Nanobody against an archaeal AsnC/Lrp ligand-binding domain: what substitutions do at the interface

Target, the ligand-binding domain of an AsnC/Lrp-type transcription regulator from Archaea: MQSGISVFIGAVTDEKIKTANIVASIRPVKGVKTIYELTGTLDLLIFAQSDSLHEINNLVEAVRACGGVKETTTYIVLESTENKQ
Starting nanobody (VHH): QVQLQESGGGLVQAGGSLRLTCALSERISNLYVMGWFRQPPGKEREFVASLLVDLGITHYTDSVKGRFTISRDNAENTLYLQMNSLKTEDTAVYYCAALLYDPRTGTVSLLYWGQGTQVTVSS

Structure prediction before any mutation:
């Protein structure tokens, strides 16, 4: 249980920049685990994990600083339920 | 520990220009991104511009494209933001930020912030 806090970061990206380049710039950010490219109103959904809530804000700001992201929305995971059937 | 010092803010009339400077306290070879954020009165801090250091790639938020230019002095490890054609909506505290990478792991985890410099644009 421990130490990790999980977050999803929804992102709207700049259409004038290739999504692959945006993804590549975000990949090295510590804590980023999976980057999903989506259809719909969001362009990316970024799954990330951090040791503390204070580090979550830094992680979100780092994602924005890598560039090509116009808007972000952060969803902190309070509970998760895994359906292992 | 890296410290960032912003300077160059002030009061300026709309249509004017300012040049912000961000000096790092020490020479840093592992910079990944340097950038500028701003916090308008009563609003959350928002992204303005960034420079991916090794590739030289710059990014800007839409509202400043064509008016602001981010650049870096390779000799002094100093980041600049040239702000032209200023508008009252550009009024904010401007913050410099730096992301560093750990060369042993290749991850980026060290985000440092300056204390901010006030820019006020009056009509």
């Amino acid at each position: 249980m421990q130490s990790g806090i999980s977050v999803f970061i929804g992102a709207v990206t700049d259409e004038k920049i290739k999504t692959a380049n945006i993804v590549a710039s975000i990949r090295p950010v510590k804590g980023v685990k999976t980057i999903y490219e989506l259809t719909g109103t969001l362009d990316l959904l970024i799954f990330a994990q951090s040791d503390s809530l204070h580090e979550i804000n830094n992680l979100v700001e780092a994602v924005r600083a890598c560039g090509g992201v116009k808007e972000t929305t952060t969803y902190i995971v309070l509970e998760s339920t895994e359906n292992k059937q | 520990q890296v410290q960032l010092q912003e300077s160059g803010g002030g009061l300026v009339q709309a249509g004017g220009s300012l040049r912000l400077t961000c000096a790092l306290s020490e020479r840093i070879s592992n910079l990944y991104v340097m950038g500028w954020f701003r916090q308008p009165p009563g609003k959350e801090r928002e992204f303005v511009a960034s420079l991916l250091v090794d590739l030289g790639i710059t990014h800007y938020t839409d509202s400043v494209k064509g008016r602001f230019t981010i650049s870096r002095d390779n000799a002094e490890n100093t980041l600049y933001l040239q702000m032209n054609s200023l508008k009252t909506e550009d009024t904010a505290v401007y913050y410099c930020a730096a992301l560093l990478y750990d060369p042993r792991t290749g991850t980026v985890s060290l985000l440092y912030w300056g204390q901010g410099t006030q820019v006020t644009v009056s009509s």

Residues are numbered sequentially along each chain, so the nanobody numbers may differ from antibody numbering schemes. What follows is computed, not measured: the structures and the judgments of binding both come from a model's reading of the interface.

The site is built largely from one target helix, including Asn58, Glu61, Ala62, Arg64, Ala65 and Cys66, with Gly67 just after it. Ser25, Pro28 and Lys30 form a second patch, and Asp14 sits at the edge. In the starting design, the binder's Tyr32 (CDR1) uses its side chain to hydrogen-bond the backbone of target Ser25, and its Ser50 (CDR2) does the same with the backbone of target Ala65. Val108 (CDR3) pairs backbone to backbone with target Pro28 and Lys30. Binder Val33, Phe37 and Phe47 pack around target Ala65, while Lys65 makes a salt bridge with target Asp14.

The first variant carries Gly106→Met and Thr107→Gln, neighbors in CDR3. It ranks about level with the starting design, which stays the running best. Gly106 only grazes target Pro28, and Met106 finds no lasting contact. Gln107 lies against target Lys30 just as Thr107 did. With so little changed at the interface, a flat result is unsurprising.

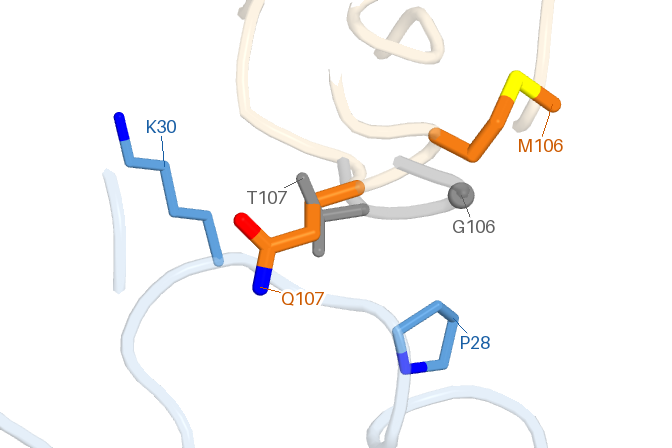
Gly106→Met and Thr107→Gln beside target Pro28 and Lys30, with old side chains in gray, new ones in orange and target residues in blue. In every panel, a dashed line is a polar contact in that particular model; only those that persist from model to model count as bonds in the text.

The next variant combines Leu99→Asn and Pro103→Arg, also in CDR3. It ranks better and becomes the running best, so both substitutions are carried forward. Leu99 packed on target Ala62; Asn99 does not, and position 103 has no lasting target contact before or after. The gain appears elsewhere: binder Leu110 now packs on target Glu55, Asn58 and Leu59, while contacts from Leu52, Thr107 and Ser109 disappear. The loop may have resettled, but the pair cannot be separated.

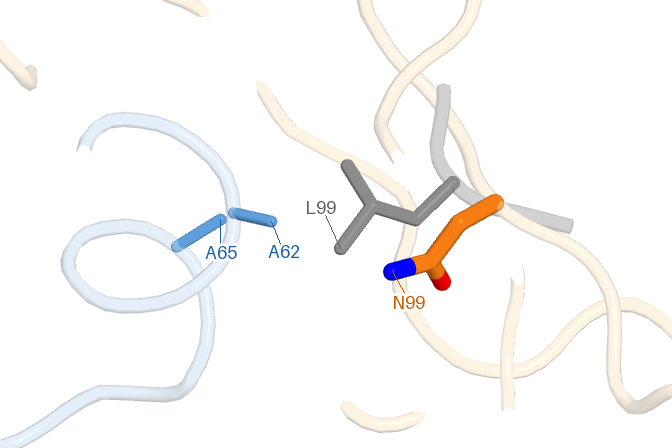
Leu99→Asn, with target Ala62 and Ala65.

Tyr32→Asp in CDR1 and Ser50→Ile in CDR2 come together in the next variant. Computed binding goes down sharply, and the running best stands. Both original side chains hydrogen-bond to target backbone, Tyr32 at Ser25 and Ser50 at Ala65. The model no longer places the new pair with confidence. Isoleucine has no side-chain group for such a bond, which may contribute, though the two changes are not isolated.

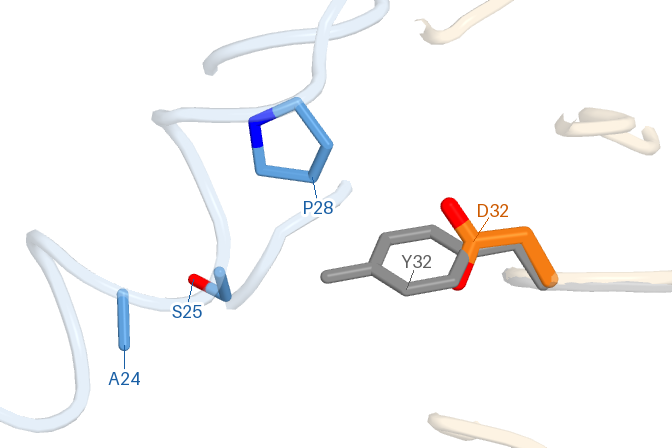
Tyr32→Asp, laid onto the earlier design's pose, with target Ala24, Ser25 and Pro28.

Gly106→Arg is now paired with Leu110→Phe, both in CDR3. The variant is predicted to destabilize the complex severely and is not kept. Gly106 makes only slight contact with target Pro28, whereas Leu110 packs on target Glu55, Asn58 and Leu59. Neither new side chain gets a dependable placement. Both are much larger than what they replace, so crowding is a plausible cause, but the blame cannot be divided.

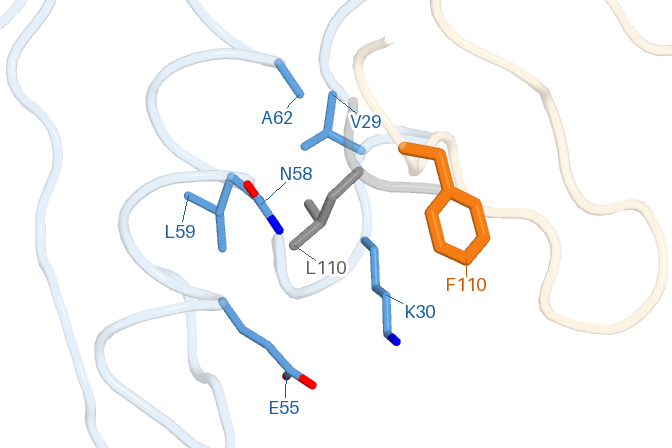
Leu110→Phe among target residues including Glu55, Asn58 and Leu59.

Val108→Ile is tested alone, in the stretch of CDR3 that pairs with the target. It ranks far worse, and Val108 stays. That valine packs on target Pro28 and Val29 while its backbone bonds with Pro28 and Lys30. Isoleucine is equally greasy and only slightly larger, yet the modelled interface loses its definition. The extra bulk may not fit, but the contacts do not show why so small a change costs so much.

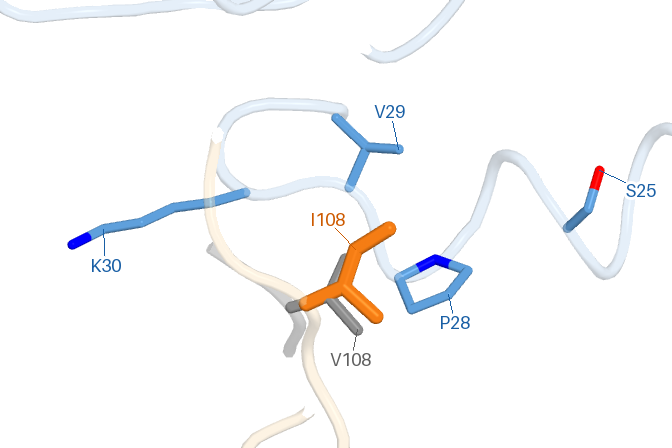
Val108→Ile, with target Ser25, Pro28, Val29 and Lys30.

Leu110→His is also tested alone. It is computed to be highly unfavorable, leaving the running best unchanged. Leu110 rests on target Glu55, Asn58 and Leu59, and with histidine there the model finds no trustworthy arrangement. Histidine is more polar than leucine, so it probably replaces the greasy contact poorly. Here the loss belongs to position 110 by itself.

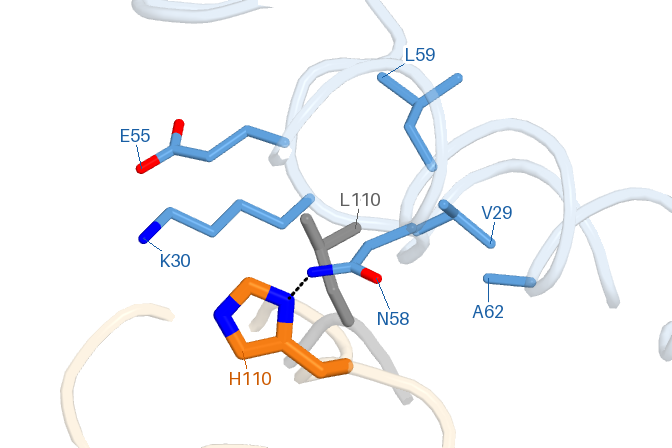
Leu110→His, with target residues including Glu55, Asn58 and Leu59.

The following variant joins Val33→Phe in CDR1 to Leu110→Arg in CDR3. Computed binding falls steeply, and neither substitution is retained. Val33 packs on target Ala65, and Leu110 covers its usual patch around Asn58. The new interface is not confidently resolved. A charged arginine is a poor stand-in for a greasy leucine, but the larger Phe33 could be equally responsible.

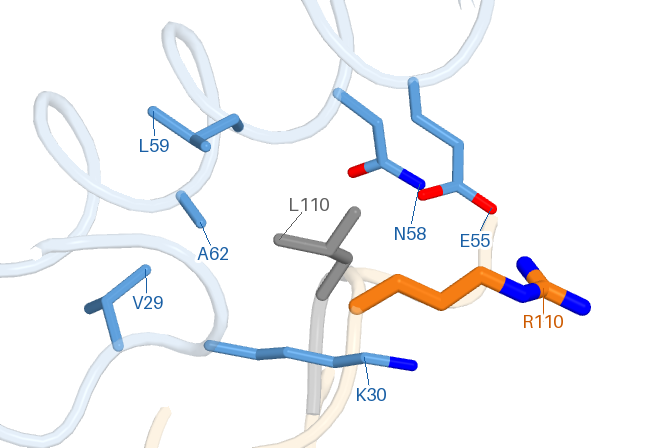
Leu110→Arg, laid onto the earlier design's pose, with target residues including Glu55, Asn58 and Leu59.

His59→Phe, a single substitution in CDR2, comes next. It ranks better and is carried forward into a new running best. His59 touches only target Gly67; Phe59 packs on Ile17, Cys66, Gly67 and Gly68. The larger, nonpolar ring likely suits this mostly uncharged patch better than histidine does. Because nothing else changes, the predicted gain can be assigned to this residue.

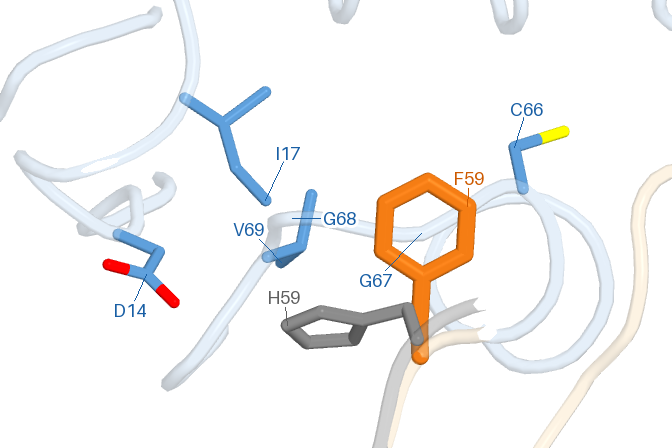
His59→Phe, with target residues including Ile17, Cys66, Gly67 and Gly68.

Tyr32→Phe and Gly106→Pro are combined in another variant. It ranks far worse, so Tyr32 and Gly106 remain. Phenylalanine keeps the aromatic ring of Tyr32 but lacks the hydroxyl, so its side chain cannot make the hydrogen bond to the backbone of target Ser25. That may matter, yet Pro106 also changes the loop, and the model gives neither residue a reliable position.

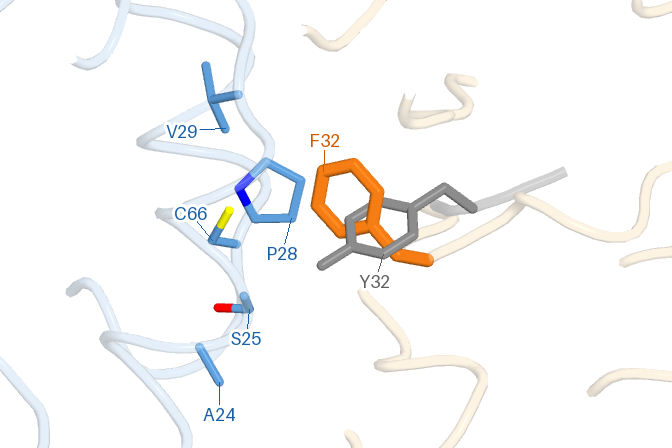
Tyr32→Phe, with target residues including Ser25 and Pro28.

Phe59→Asp in CDR2 and Leu111→Tyr in CDR3 are introduced together. The variant is predicted to destabilize the complex by a large margin and is dropped. Phe59 packs on target Ile17, Cys66, Gly67 and Gly68; Leu111 packs on target Glu61 and Ala62, and its backbone hydrogen-bonds to Asn58. The new contacts cannot be read with confidence. Charged aspartate is a likely misfit where phenylalanine packs, though Tyr111 is an equal suspect.

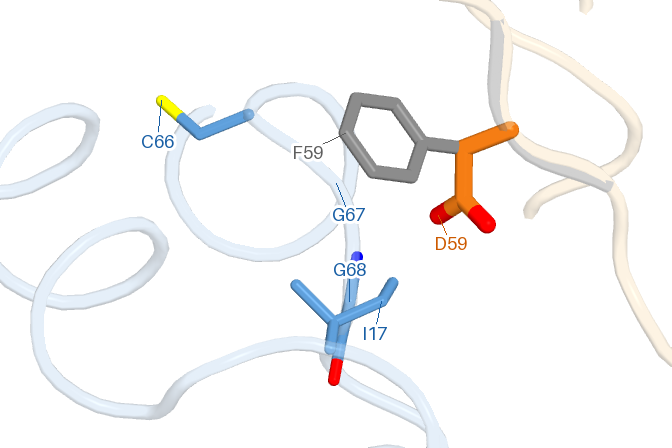
Phe59→Asp, laid onto the earlier design's pose, with target Ile17, Cys66, Gly67 and Gly68.

Tyr32→Asp returns, this time with Leu110→Ile. Computed binding again drops heavily, and the running best holds. Tyr32 still hydrogen-bonds to the backbone of target Ser25, and Leu110 still covers Glu55, Asn58 and Leu59. Aspartate brings a negative charge and no aromatic ring, a poor substitute on chemical grounds. With no dependable pose, the share due to Ile110 stays unknown.

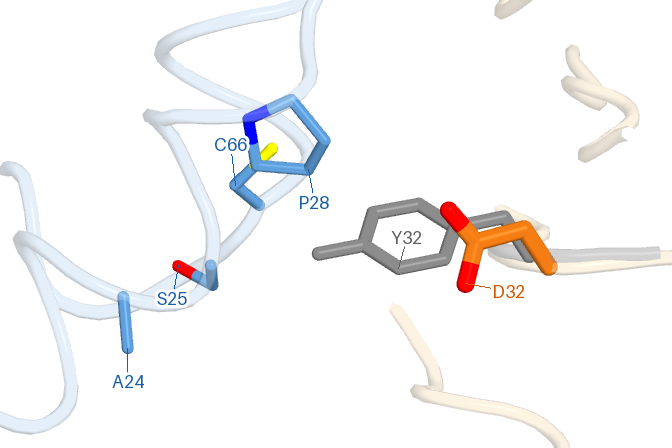
Tyr32→Asp, laid onto the earlier design's pose, with target Ala24, Ser25, Pro28 and Cys66.

Leu110→Ile reappears beside Leu111→His. This pairing is computed to be very unfavorable and goes no further. Ile110 has no lasting contact with the target, while His111 keeps Asn58 but gives up Glu61, Ala62 and the backbone hydrogen bond to Asn58. Ser109 picks up contact with target Lys30. The lost packing probably outweighs that addition, but which substitution starts the damage is unclear.

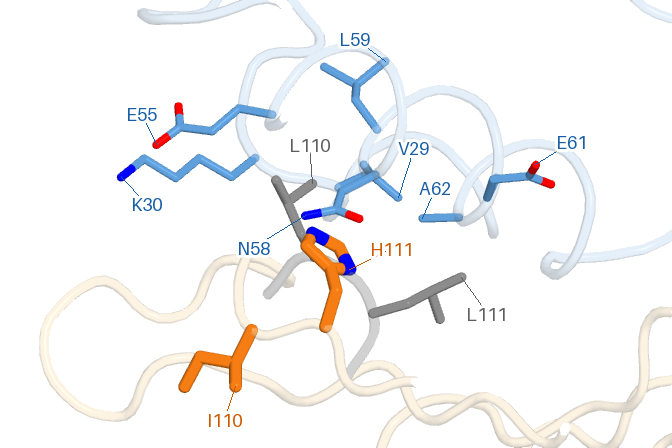
Leu110→Ile and Leu111→His, with target residues including Glu55, Asn58, Glu61 and Ala62.

Asp54→Ala and Thr58→Pro, both in CDR2, make up the next variant. It ranks better, and the two join the running best. Neither position has a lasting target contact before or after, and Phe59 even loses its contact with target Gly68. The contacts therefore do not explain the improvement, nor show whether one substitution or both produce it.

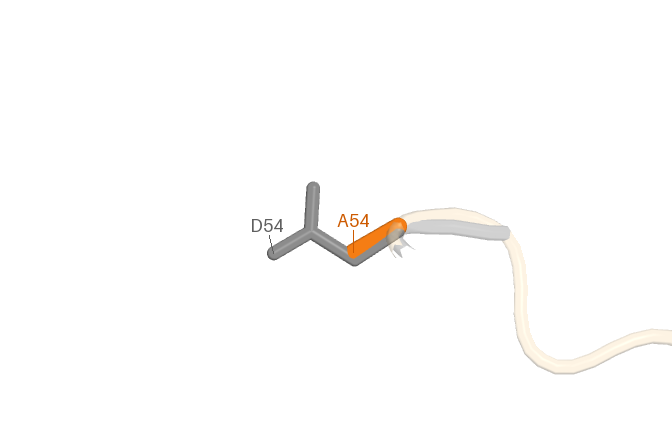
Asp54→Ala, with no target residue close enough to be drawn.

Ser50→Leu is tried with Thr107→Lys. The variant ranks far worse, and both original residues stay. Ser50 hydrogen-bonds through its side chain to the backbone of target Ala65; Thr107 now has only a faint contact with Pro28. Leucine cannot make that bond, a plausible part of the loss, but Lys107 is not ruled out and the modelled contacts are unreliable.

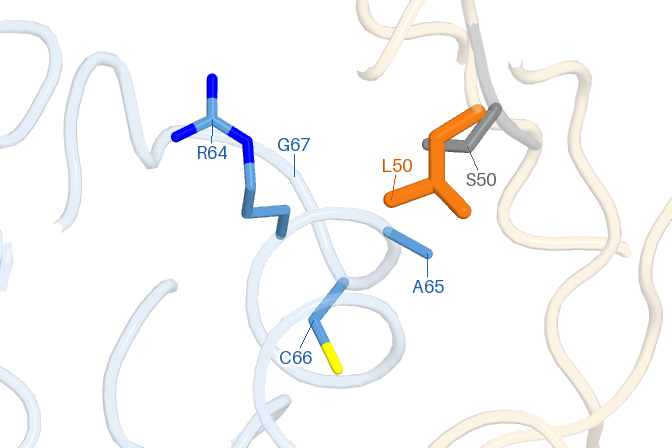
Ser50→Leu, laid onto the earlier design's pose, with target Arg64, Ala65, Cys66 and Gly67.

Phe59→Tyr and Leu111→Val form another pair. Computed binding goes down by a wide margin, and neither is adopted. Phe59 packs on target Ile17 and Gly67, and Leu111 holds Glu61, Ala62 and the backbone bond to Asn58. Tyrosine remains aromatic and valine remains greasy, so the old contacts alone do not account for so large a fall.

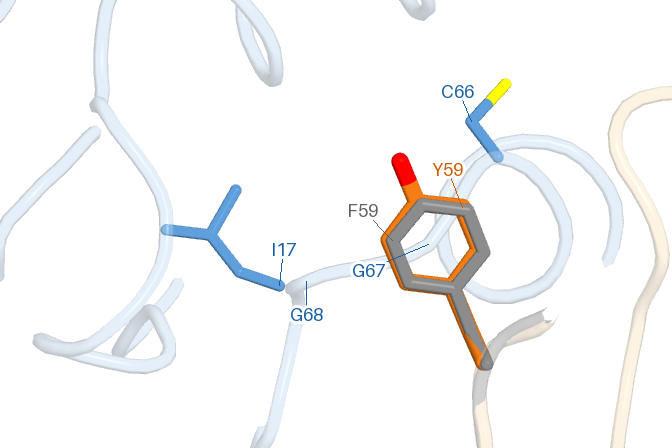
Phe59→Tyr, laid onto the earlier design's pose, with target Ile17, Cys66, Gly67 and Gly68.

Ser50→Ala comes with Val108→Leu. The pair is predicted to destabilize the complex strongly, leaving the running best as it is. Alanine is small enough for the serine site but cannot hydrogen-bond through its side chain to the backbone of target Ala65. Leu108 is bulkier than the valine beside target Pro28. Either could be at fault, and the model offers no confident arrangement.

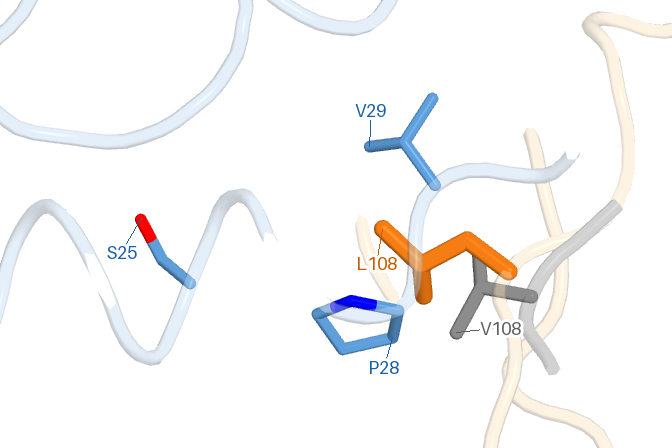
Val108→Leu, with target Ser25, Pro28 and Val29.

Gly106→Thr and Leu111→Pro are then made together. The variant ranks far worse and is set aside. Thr106 grazes target Pro28 much as glycine does. Pro111 keeps contact with target Asn58 and Ala62 but loses Glu61 and the backbone hydrogen bond to Asn58, and a new hydrogen bond from binder Trp113 to Asn58 does not rescue the ranking. The lost backbone bond may be important, though Thr106 is not excluded.

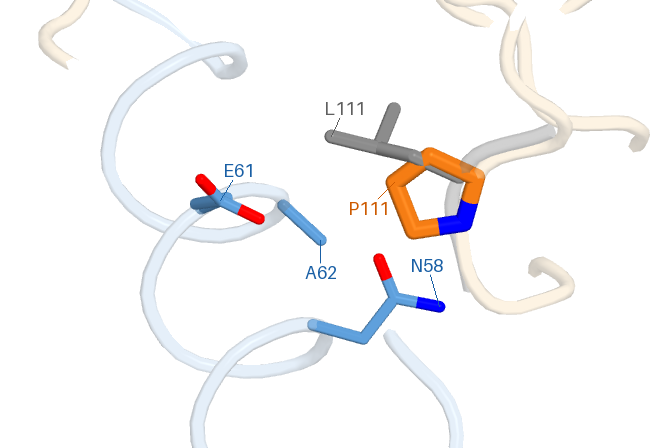
Leu111→Pro, with target Asn58, Glu61 and Ala62.

The overall best is thus the running best that carries Leu99→Asn, Pro103→Arg, His59→Phe, Asp54→Ala and Thr58→Pro. It ranks far better than the starting design, with a confidently modelled interface that now also includes salt bridges from binder Arg45 to target Glu61 and from binder Asp62 to target Lys70.

Best design: QVQLQESGGGLVQAGGSLRLTCALSERISNLYVMGWFRQPPGKEREFVASLLVALGIPFYTDSVKGRFTISRDNAENTLYLQMNSLKTEDTAVYYCAANLYDRRTGTVSLLYWGQGTQVTVSS

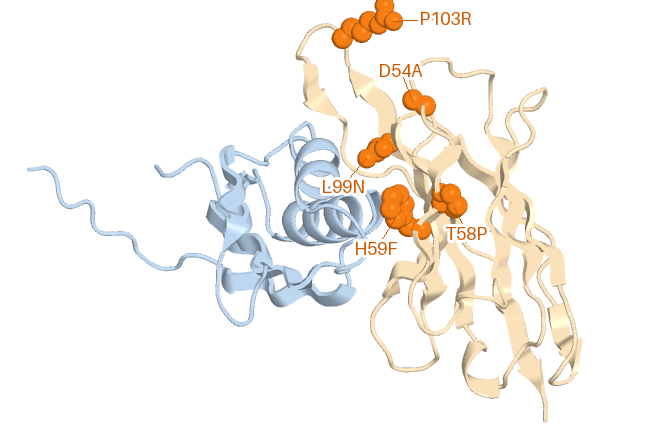
The whole complex, target in pale blue and binder in pale orange, with the side chains that differ from the start as orange spheres.

What this target wants from a binder, as far as these predictions go, is a closely fitted CDR3 anchored by hydrogen bonds from the other loops. At position 108 they favor valine, whose backbone pairs with target Pro28 and Lys30; isoleucine alone is enough to lose the interface. At 110 they favor leucine against Glu55, Asn58 and Leu59. Histidine fails there alone, while phenylalanine, arginine and isoleucine fail only in company. Leucine also looks best at 111, but every alternative there was tested with a second change.

Position 59 favors a large nonpolar aromatic near Ile17 and Gly67: phenylalanine beats histidine in a clean comparison, whereas the evidence against aspartate and tyrosine is confounded. Tyr32 and Ser50, whose side chains bond to the backbones of Ser25 and Ala65, are best kept, with the caution that neither was varied alone. Positions 99, 103, 54 and 58 tolerate change and can improve the ranking without touching the target, for reasons the contacts leave open. What to avoid is charge or extra bulk in the tightly packed part of CDR3, and trading away a side chain that bonds to the target's backbone.